User: The site on this ACT domain-containing protein is a stretch of beta sheet where phenylalanines lie among polar and charged side chains. How does a binder cover the greasy rings while satisfying their polar neighbors?

Target: MDKVHIISVFAENKPGRLERITKVLAEANINILAFSITSTNGFGIIKFMVDRCKEAFQLLKEKGFTVSLNEAIGIEMKDQPGGLYEVVKILSSKGINIESAAVYVAETRKKAYLIVEVEDTKKAMETLKGENLKFLKPIE

Starting 65-residue minibinder: MEVRIVTYDNGREIIGRYRRFDEDGEVEFQVLSVSYVDGSPDDLTNSERDVLYLEVKAYLTRNLQ

A model of the two together, with the target as the first chain:
């Protein structure tokens, strides 16, 4: 399956929360490929795409963090001016709303992936199948 | 353990399953699953899952000790 997964961690917006989470991943030698934070009303969602998703999810869960897995689509883009625009233009033309986004730079100044969450991942991938896009394969 | 709350997002009743634990002398809560009362965790979109987890986690942290 060509879907990728993002780990969501739900935490208070307090100093040290992100540090605690990233320490767990660092000590397990898990690489963070893409990352974003959204916060509202003193709480936030910290989203990670990592190189060993199943292990990271289970480890964070064992450590007592509130975590979930969300489906996402990784779409190849050029890591240069206009690269993101060319991809987003296609999504817009197909009426696909981006609910969250992060960038994974796979090859500096050459290749990156736009990691997006959308309302219906399966429908979005079907809609995009006929477009000139390359998708990120599951990493683990 | 289980909590039922009404989500600010759409006013529906939701169920959060959670556990309580101590972290360095402070009570913490881990939300294990979320769903609408009349639904299933498996029926949630990404956006719904994010909202429900966030509201349950915030509720527990602010209201239960």
């Amino acid at each position: 399956m060509d879907k990728v997964h993002i780990i969501s961690v739900f935490a208070e917006n307090k100093p040290g929360r992100l540090e605690r989470i990233t320490k767990v991943l660092a000590e397990a030698n898990i690489n963070i490929l893409a990352f974003s934070i959204t916060s509202t009303n003193g709480f936030g969602i910290i989203k990670f795409m990592v190189d060993r998703c199943k292990e990271a999810f289970q480890l964070l869960k064992e450590k007592g963090f509130t975590v979930s897995l969300n489906e996402a689509i990784g779409i190849e883009m050029k890591d240069q001016p206009g690269g993101l625009y060319e991809v987003v233009k296609i999504l817009s033309s197909k009426g696909i709303n981006i609910e969250s986004a992060a960038v994974y730079v796979a090859e500096t100044r050459k290749k990156a992936y736009l990691i997006v969450e959308v309302e219906d991942t399966k429908k979005a991938m079907e809609t995009l199948k006929g477009e000139n896009l390359k998708f990120l394969k599951p990493i683990e | 353990m289980e909590v039922r709350i009404v989500t600010y997002d759409n006013g529906r009743e939701i169920i959060g399953r959670y556990r309580r634990f101590d972290e360095d002398g402070e009570v913490e809560f881990q939300v294990l699953s979320v769903s609408y009362v009349d639904g299933s965790p498996d029926d949630l979109t990404n956006s719904e899952r994010d909202v429900l987890y966030l509201e349950v986690k915030a509720y527990l942290t602010r209201n239960l000790q």

Reply: The starting design lays a helix across the sheet and hydrogen-bonds to the target through its third strand. Each variant is compared with the template, the best design so far. All structures and effects here come from computation, not from experiment.

User: What does K57F do in the helix?

Reply: It is predicted to bind better and becomes the template. Lys57 touches target Phe10 and Phe43; the ring keeps both and adds Ala11 and Thr66, probably filling this aromatic patch more fully. Elsewhere, binder Arg49 gains a hydrogen bond to the target's Leu69 backbone, while binder Glu28 loses its salt bridge to target Arg17.

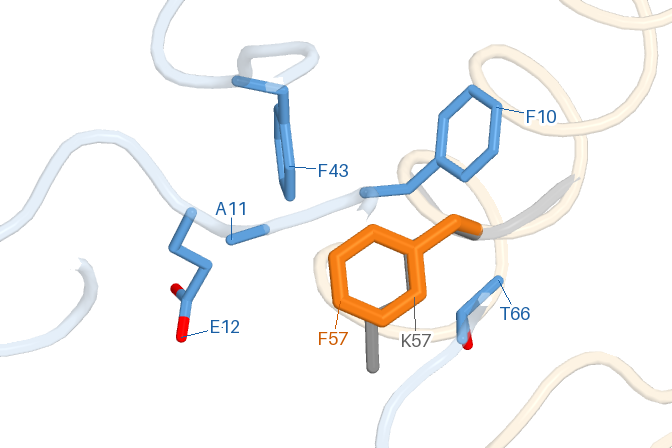
K57F, with the old side chain gray, the new one orange, and target residues including Phe10, Phe43 and Thr66 blue. In every panel, a dashed line is a polar contact in that particular model; the text counts only contacts that most of the models share.

User: And N46D, Y53L, L54F and F57L together, all helical?

Reply: Predicted binding is far weaker. Both leucines lose target Thr66, with Leu53 also losing Ser68 and Leu57 losing Ala11. Binder Asp46 gives up a hydrogen bond to target Glu117 and brings negative charge near Glu71, while binder Phe54 keeps the old partners. No single mutation can be blamed.

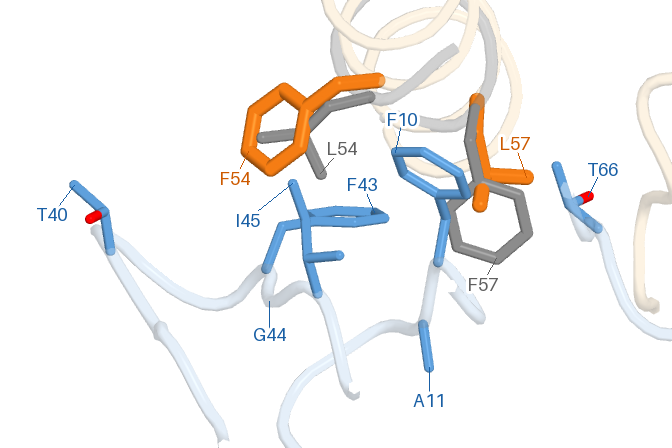
L54F and F57L beside target Phe10, Phe43 and Ile45.

User: What about Y53L alone?

Reply: It is a poorer predicted binder. Tyr53 spans target Phe10, Thr66 and Ser68, whereas leucine reaches only Phe10, suggesting that a broad ring is needed to bridge these strands. Binder Asn46 also loses its contacts.

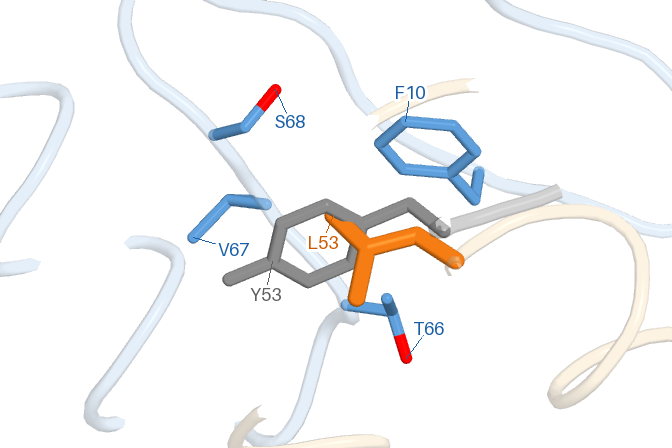
Y53L with target Phe10, Thr66 and Ser68.

User: How does Q30Y fare, on the third strand?

Reply: The calculation strongly disfavors it. Gln30 hydrogen-bonds to the backbone of target Lys61 and Phe65; tyrosine merely rests against Gly64, which binder Phe21 stops touching. The bulky ring apparently cannot reproduce the amide's bonding geometry.

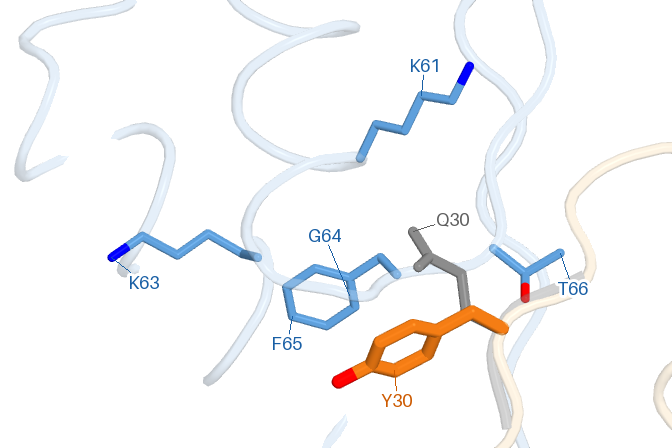
Q30Y near target Lys61, Gly64 and Phe65.

User: N46E, near the start of the helix?

Reply: It is predicted to weaken binding. Glutamate keeps the bond to the target's Glu71 backbone but loses the one to Glu117, and Glu71's side chain may repel it. Binder Arg49 also lets go of target Ser68 and Asn70. New salt bridges elsewhere do not compensate.

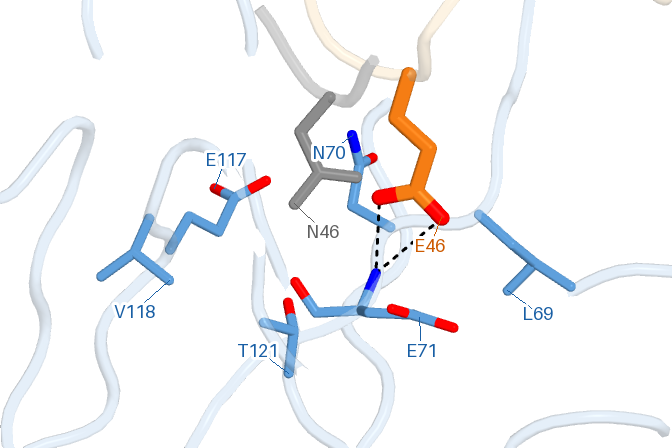
N46E among target Asn70, Glu71 and Glu117.

User: What of E28D on the third strand, with N46Q, A58P and R62N in the helix?

Reply: This variant is predicted to bind far worse. Asp28 loses the template's salt bridge to target Arg20, Gln46 the bond to target Glu117, and Asn62 the bond to the target's Asn41 backbone. Pro58 still meets target Phe43 but may distort the helix. Their effects cannot be separated.

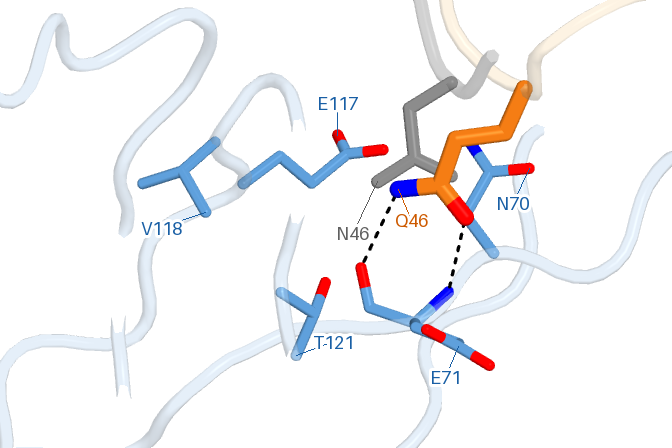
N46Q with target Asn70, Glu71 and Glu117.

User: And E26A, on the third strand?

Reply: Predicted binding is about the same, so the template stays. Glu26 only grazes target Arg17 and alanine has no lasting contact, so there seems little to lose.

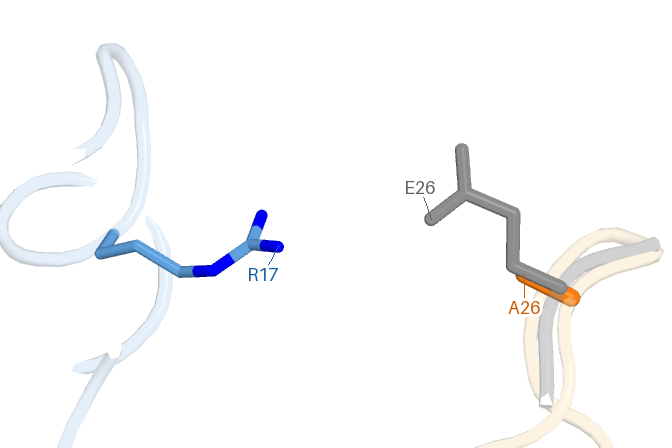
E26A near target Arg17.

User: What happens with Y53I?

Reply: It is predicted to bind worse. Like leucine, isoleucine keeps target Phe10 but misses Thr66 and Ser68, and binder Asn46 loses its hydrogen bonds. Hydrophobicity alone appears insufficient here.

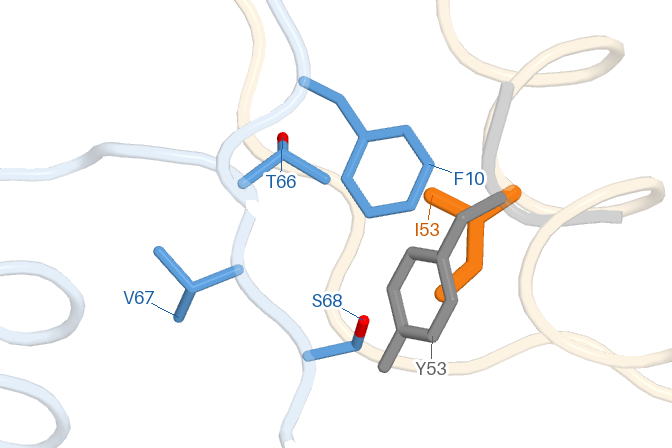
Y53I beside target Phe10, Thr66 and Ser68.

User: R19S, on the second strand?

Reply: The calculation shows no real preference, and Arg19 is retained. Arginine just brushes target Gly64 and serine makes no steady contact, consistent with a peripheral position.

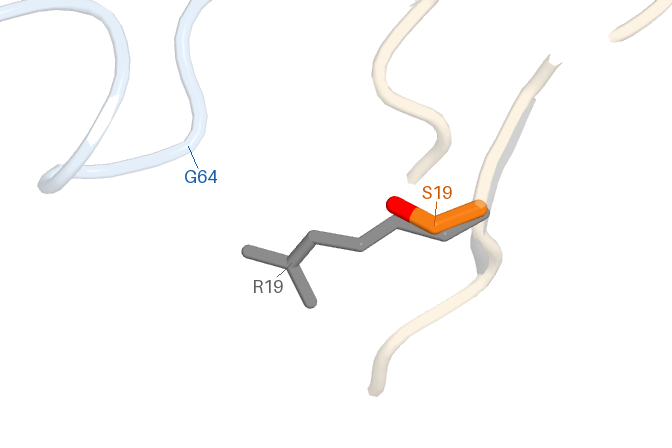
R19S near target Gly64.

User: What does E28Q do?

Reply: It leaves predicted binding essentially unchanged and is not kept. The salt bridge from Glu28 to target Arg20 disappears, but binder Glu23 pairs with that arginine instead, which may offset the loss.

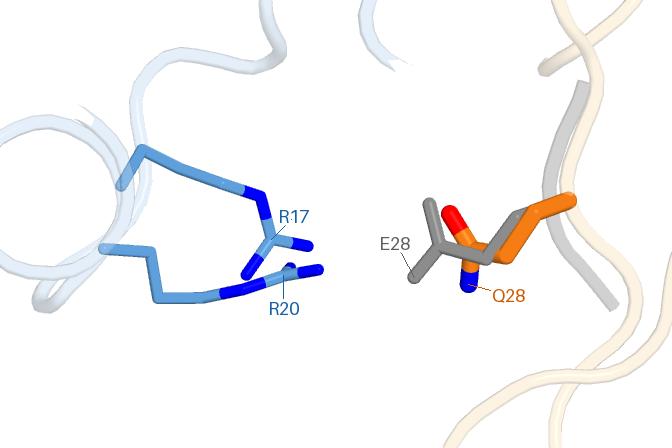
E28Q with target Arg17 and Arg20.

User: How about N46H?

Reply: It is disfavored by the calculation. Histidine lies against target Asn70 and Glu71 and keeps the backbone bond, but, like the earlier replacements, loses Glu117. Binder Arg49 and Tyr53 also slip off target Ser68. A small, neutral amide seems to fit this acidic corner better.

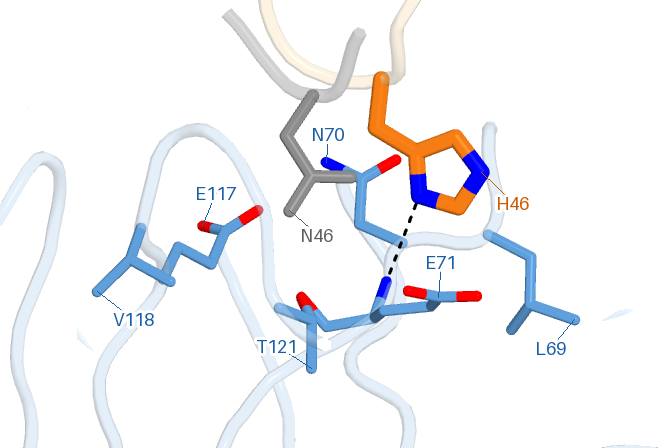
N46H among target Asn70, Glu71 and Glu117.

User: And N46H combined with R49L, Y53F and A58S?

Reply: Predicted binding is weaker than the template's. His46 makes neither of asparagine's hydrogen bonds, and Leu49 cannot replace arginine's bonds to target Leu69 and Asn70. Binder Phe53 keeps tyrosine's partners, and Ser58 still touches target Phe43. The lost polar contacts are a plausible cause, though N46H is already disfavored alone.

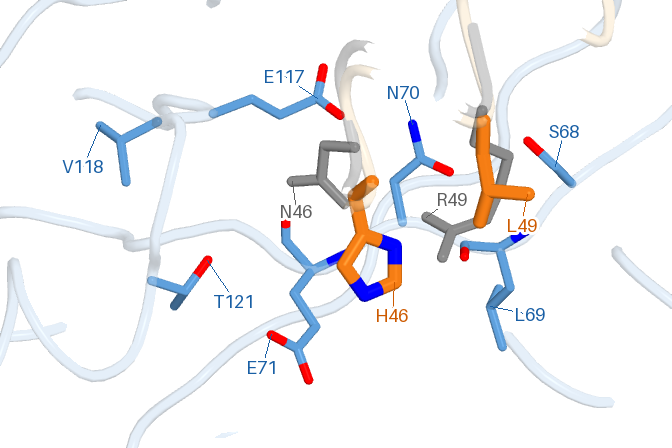
N46H and R49L with target Ser68, Leu69, Asn70 and Glu71.

User: What about Y53W?

Reply: It is predicted to bind about equally well, and Tyr53 stays. Tryptophan covers the same target residues, Phe10, Thr66 and Ser68, supporting the idea that an aromatic face matters more than the hydroxyl.

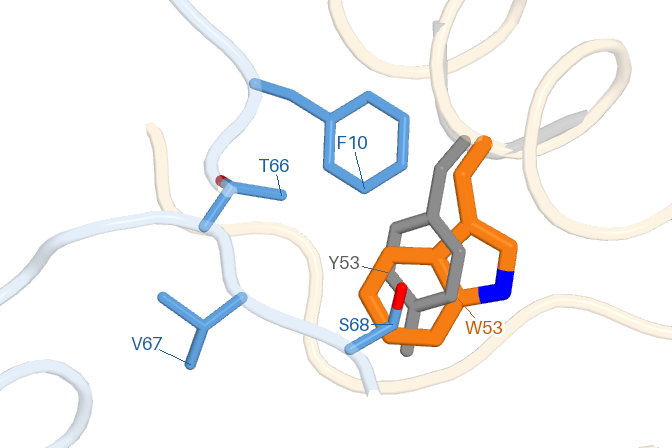
Y53W against target Phe10, Thr66 and Ser68.

User: How do R19L, E26R and F29W in the strands fare with F57Y?

Reply: They make a poorer predicted binder. Tyr57 keeps all of phenylalanine's partners, while the strand positions have only glancing contacts to lose. The contacts do not explain this result.

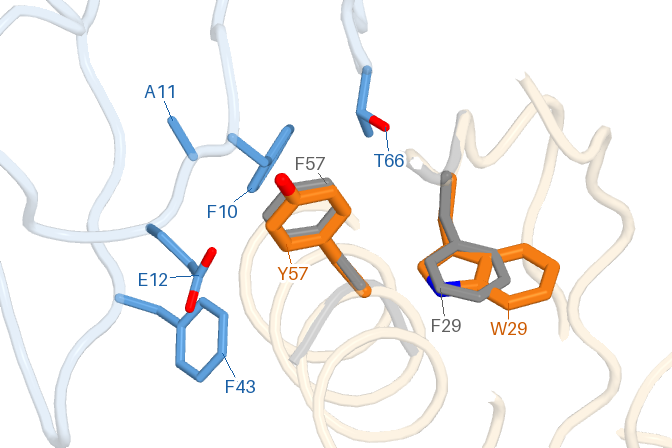
F57Y and F29W near target Phe10, Phe43 and Thr66.

User: And A58L in the helix?

Reply: It is predicted to weaken binding. Leucine touches target Phe43 just as alanine does. However, binder Leu54 loses target Ile45, and binder Glu28 nears the like-charged target Glu12 while gaining a salt bridge to Arg17. A shift in seating may be responsible.

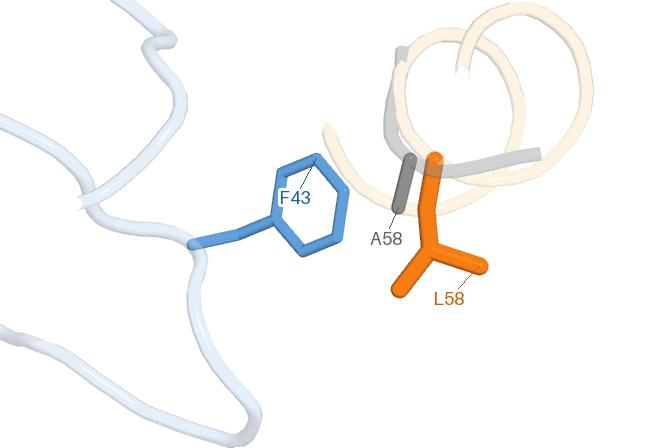
A58L beside target Phe43.

User: What about Y8E in a loop, with S47R, A58K and T61I in the helix?

Reply: This variant is favored by the calculation and becomes the template. Before and after, binder position 8 has no steady contact, 47 skims target Glu99, 58 meets target Phe43, and 61 touches target Glu12 and Phe43. Isoleucine and lysine's long stem might cover that ring better, but the partners are unchanged, so the cause is uncertain and no single mutation earns the credit.

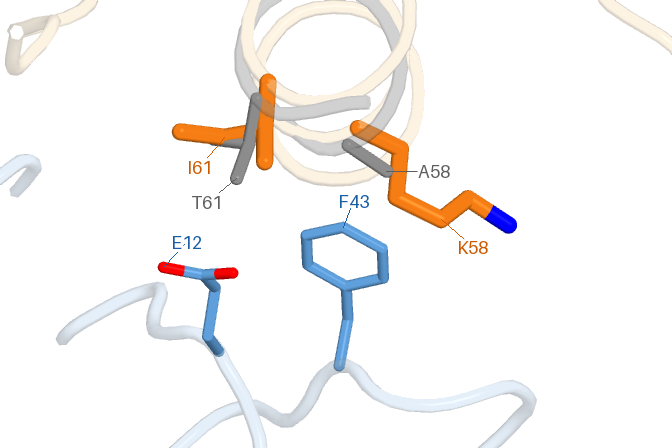
T61I and A58K with target Glu12 and Phe43.

User: Which design is best overall?

Reply: The one carrying K57F, Y8E, S47R, A58K and T61I. It is predicted to bind far better than the start, with a confidently modelled interface.

Final sequence: MEVRIVTEDNGREIIGRYRRFDEDGEVEFQVLSVSYVDGSPDDLTNRERDVLYLEVFKYLIRNLQ

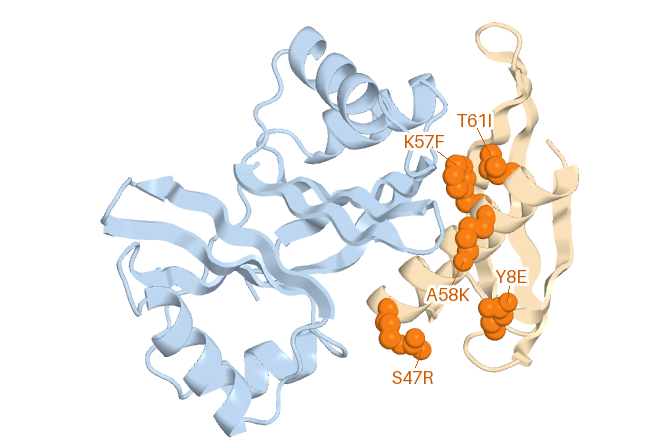
The final complex, with the target pale blue, the binder pale orange and side chains that differ from the start as orange spheres.

User: So what does this target want from a binder?

Reply: The predictions favor an aromatic center on the binder's helix: phenylalanine at 57 and tyrosine or tryptophan at 53, covering target Phe10 and Thr66. Binder Leu54 adds nonpolar contact with target Ile45, while binder Lys58, Ile61 and Arg62 surround target Phe43.

Around that center they favor hydrogen bonds to the target's backbone, made by the binder's Gln30, Asn46, Arg49 and Arg62 and the main chain of Val31. Binder Asp50 adds a salt bridge to target Lys47. Asparagine remains the preferred residue at 46, although its bond to target Glu117 is absent from the final model. Binder positions 19, 26 and 28 tolerate the single mutations tried.

The predictions argue against leucine or isoleucine at 53, tyrosine at 30, glutamate or histidine at 46, and leucine at 58. Proline in the helix and loss of Arg49 also look risky, though both appear only alongside other mutations.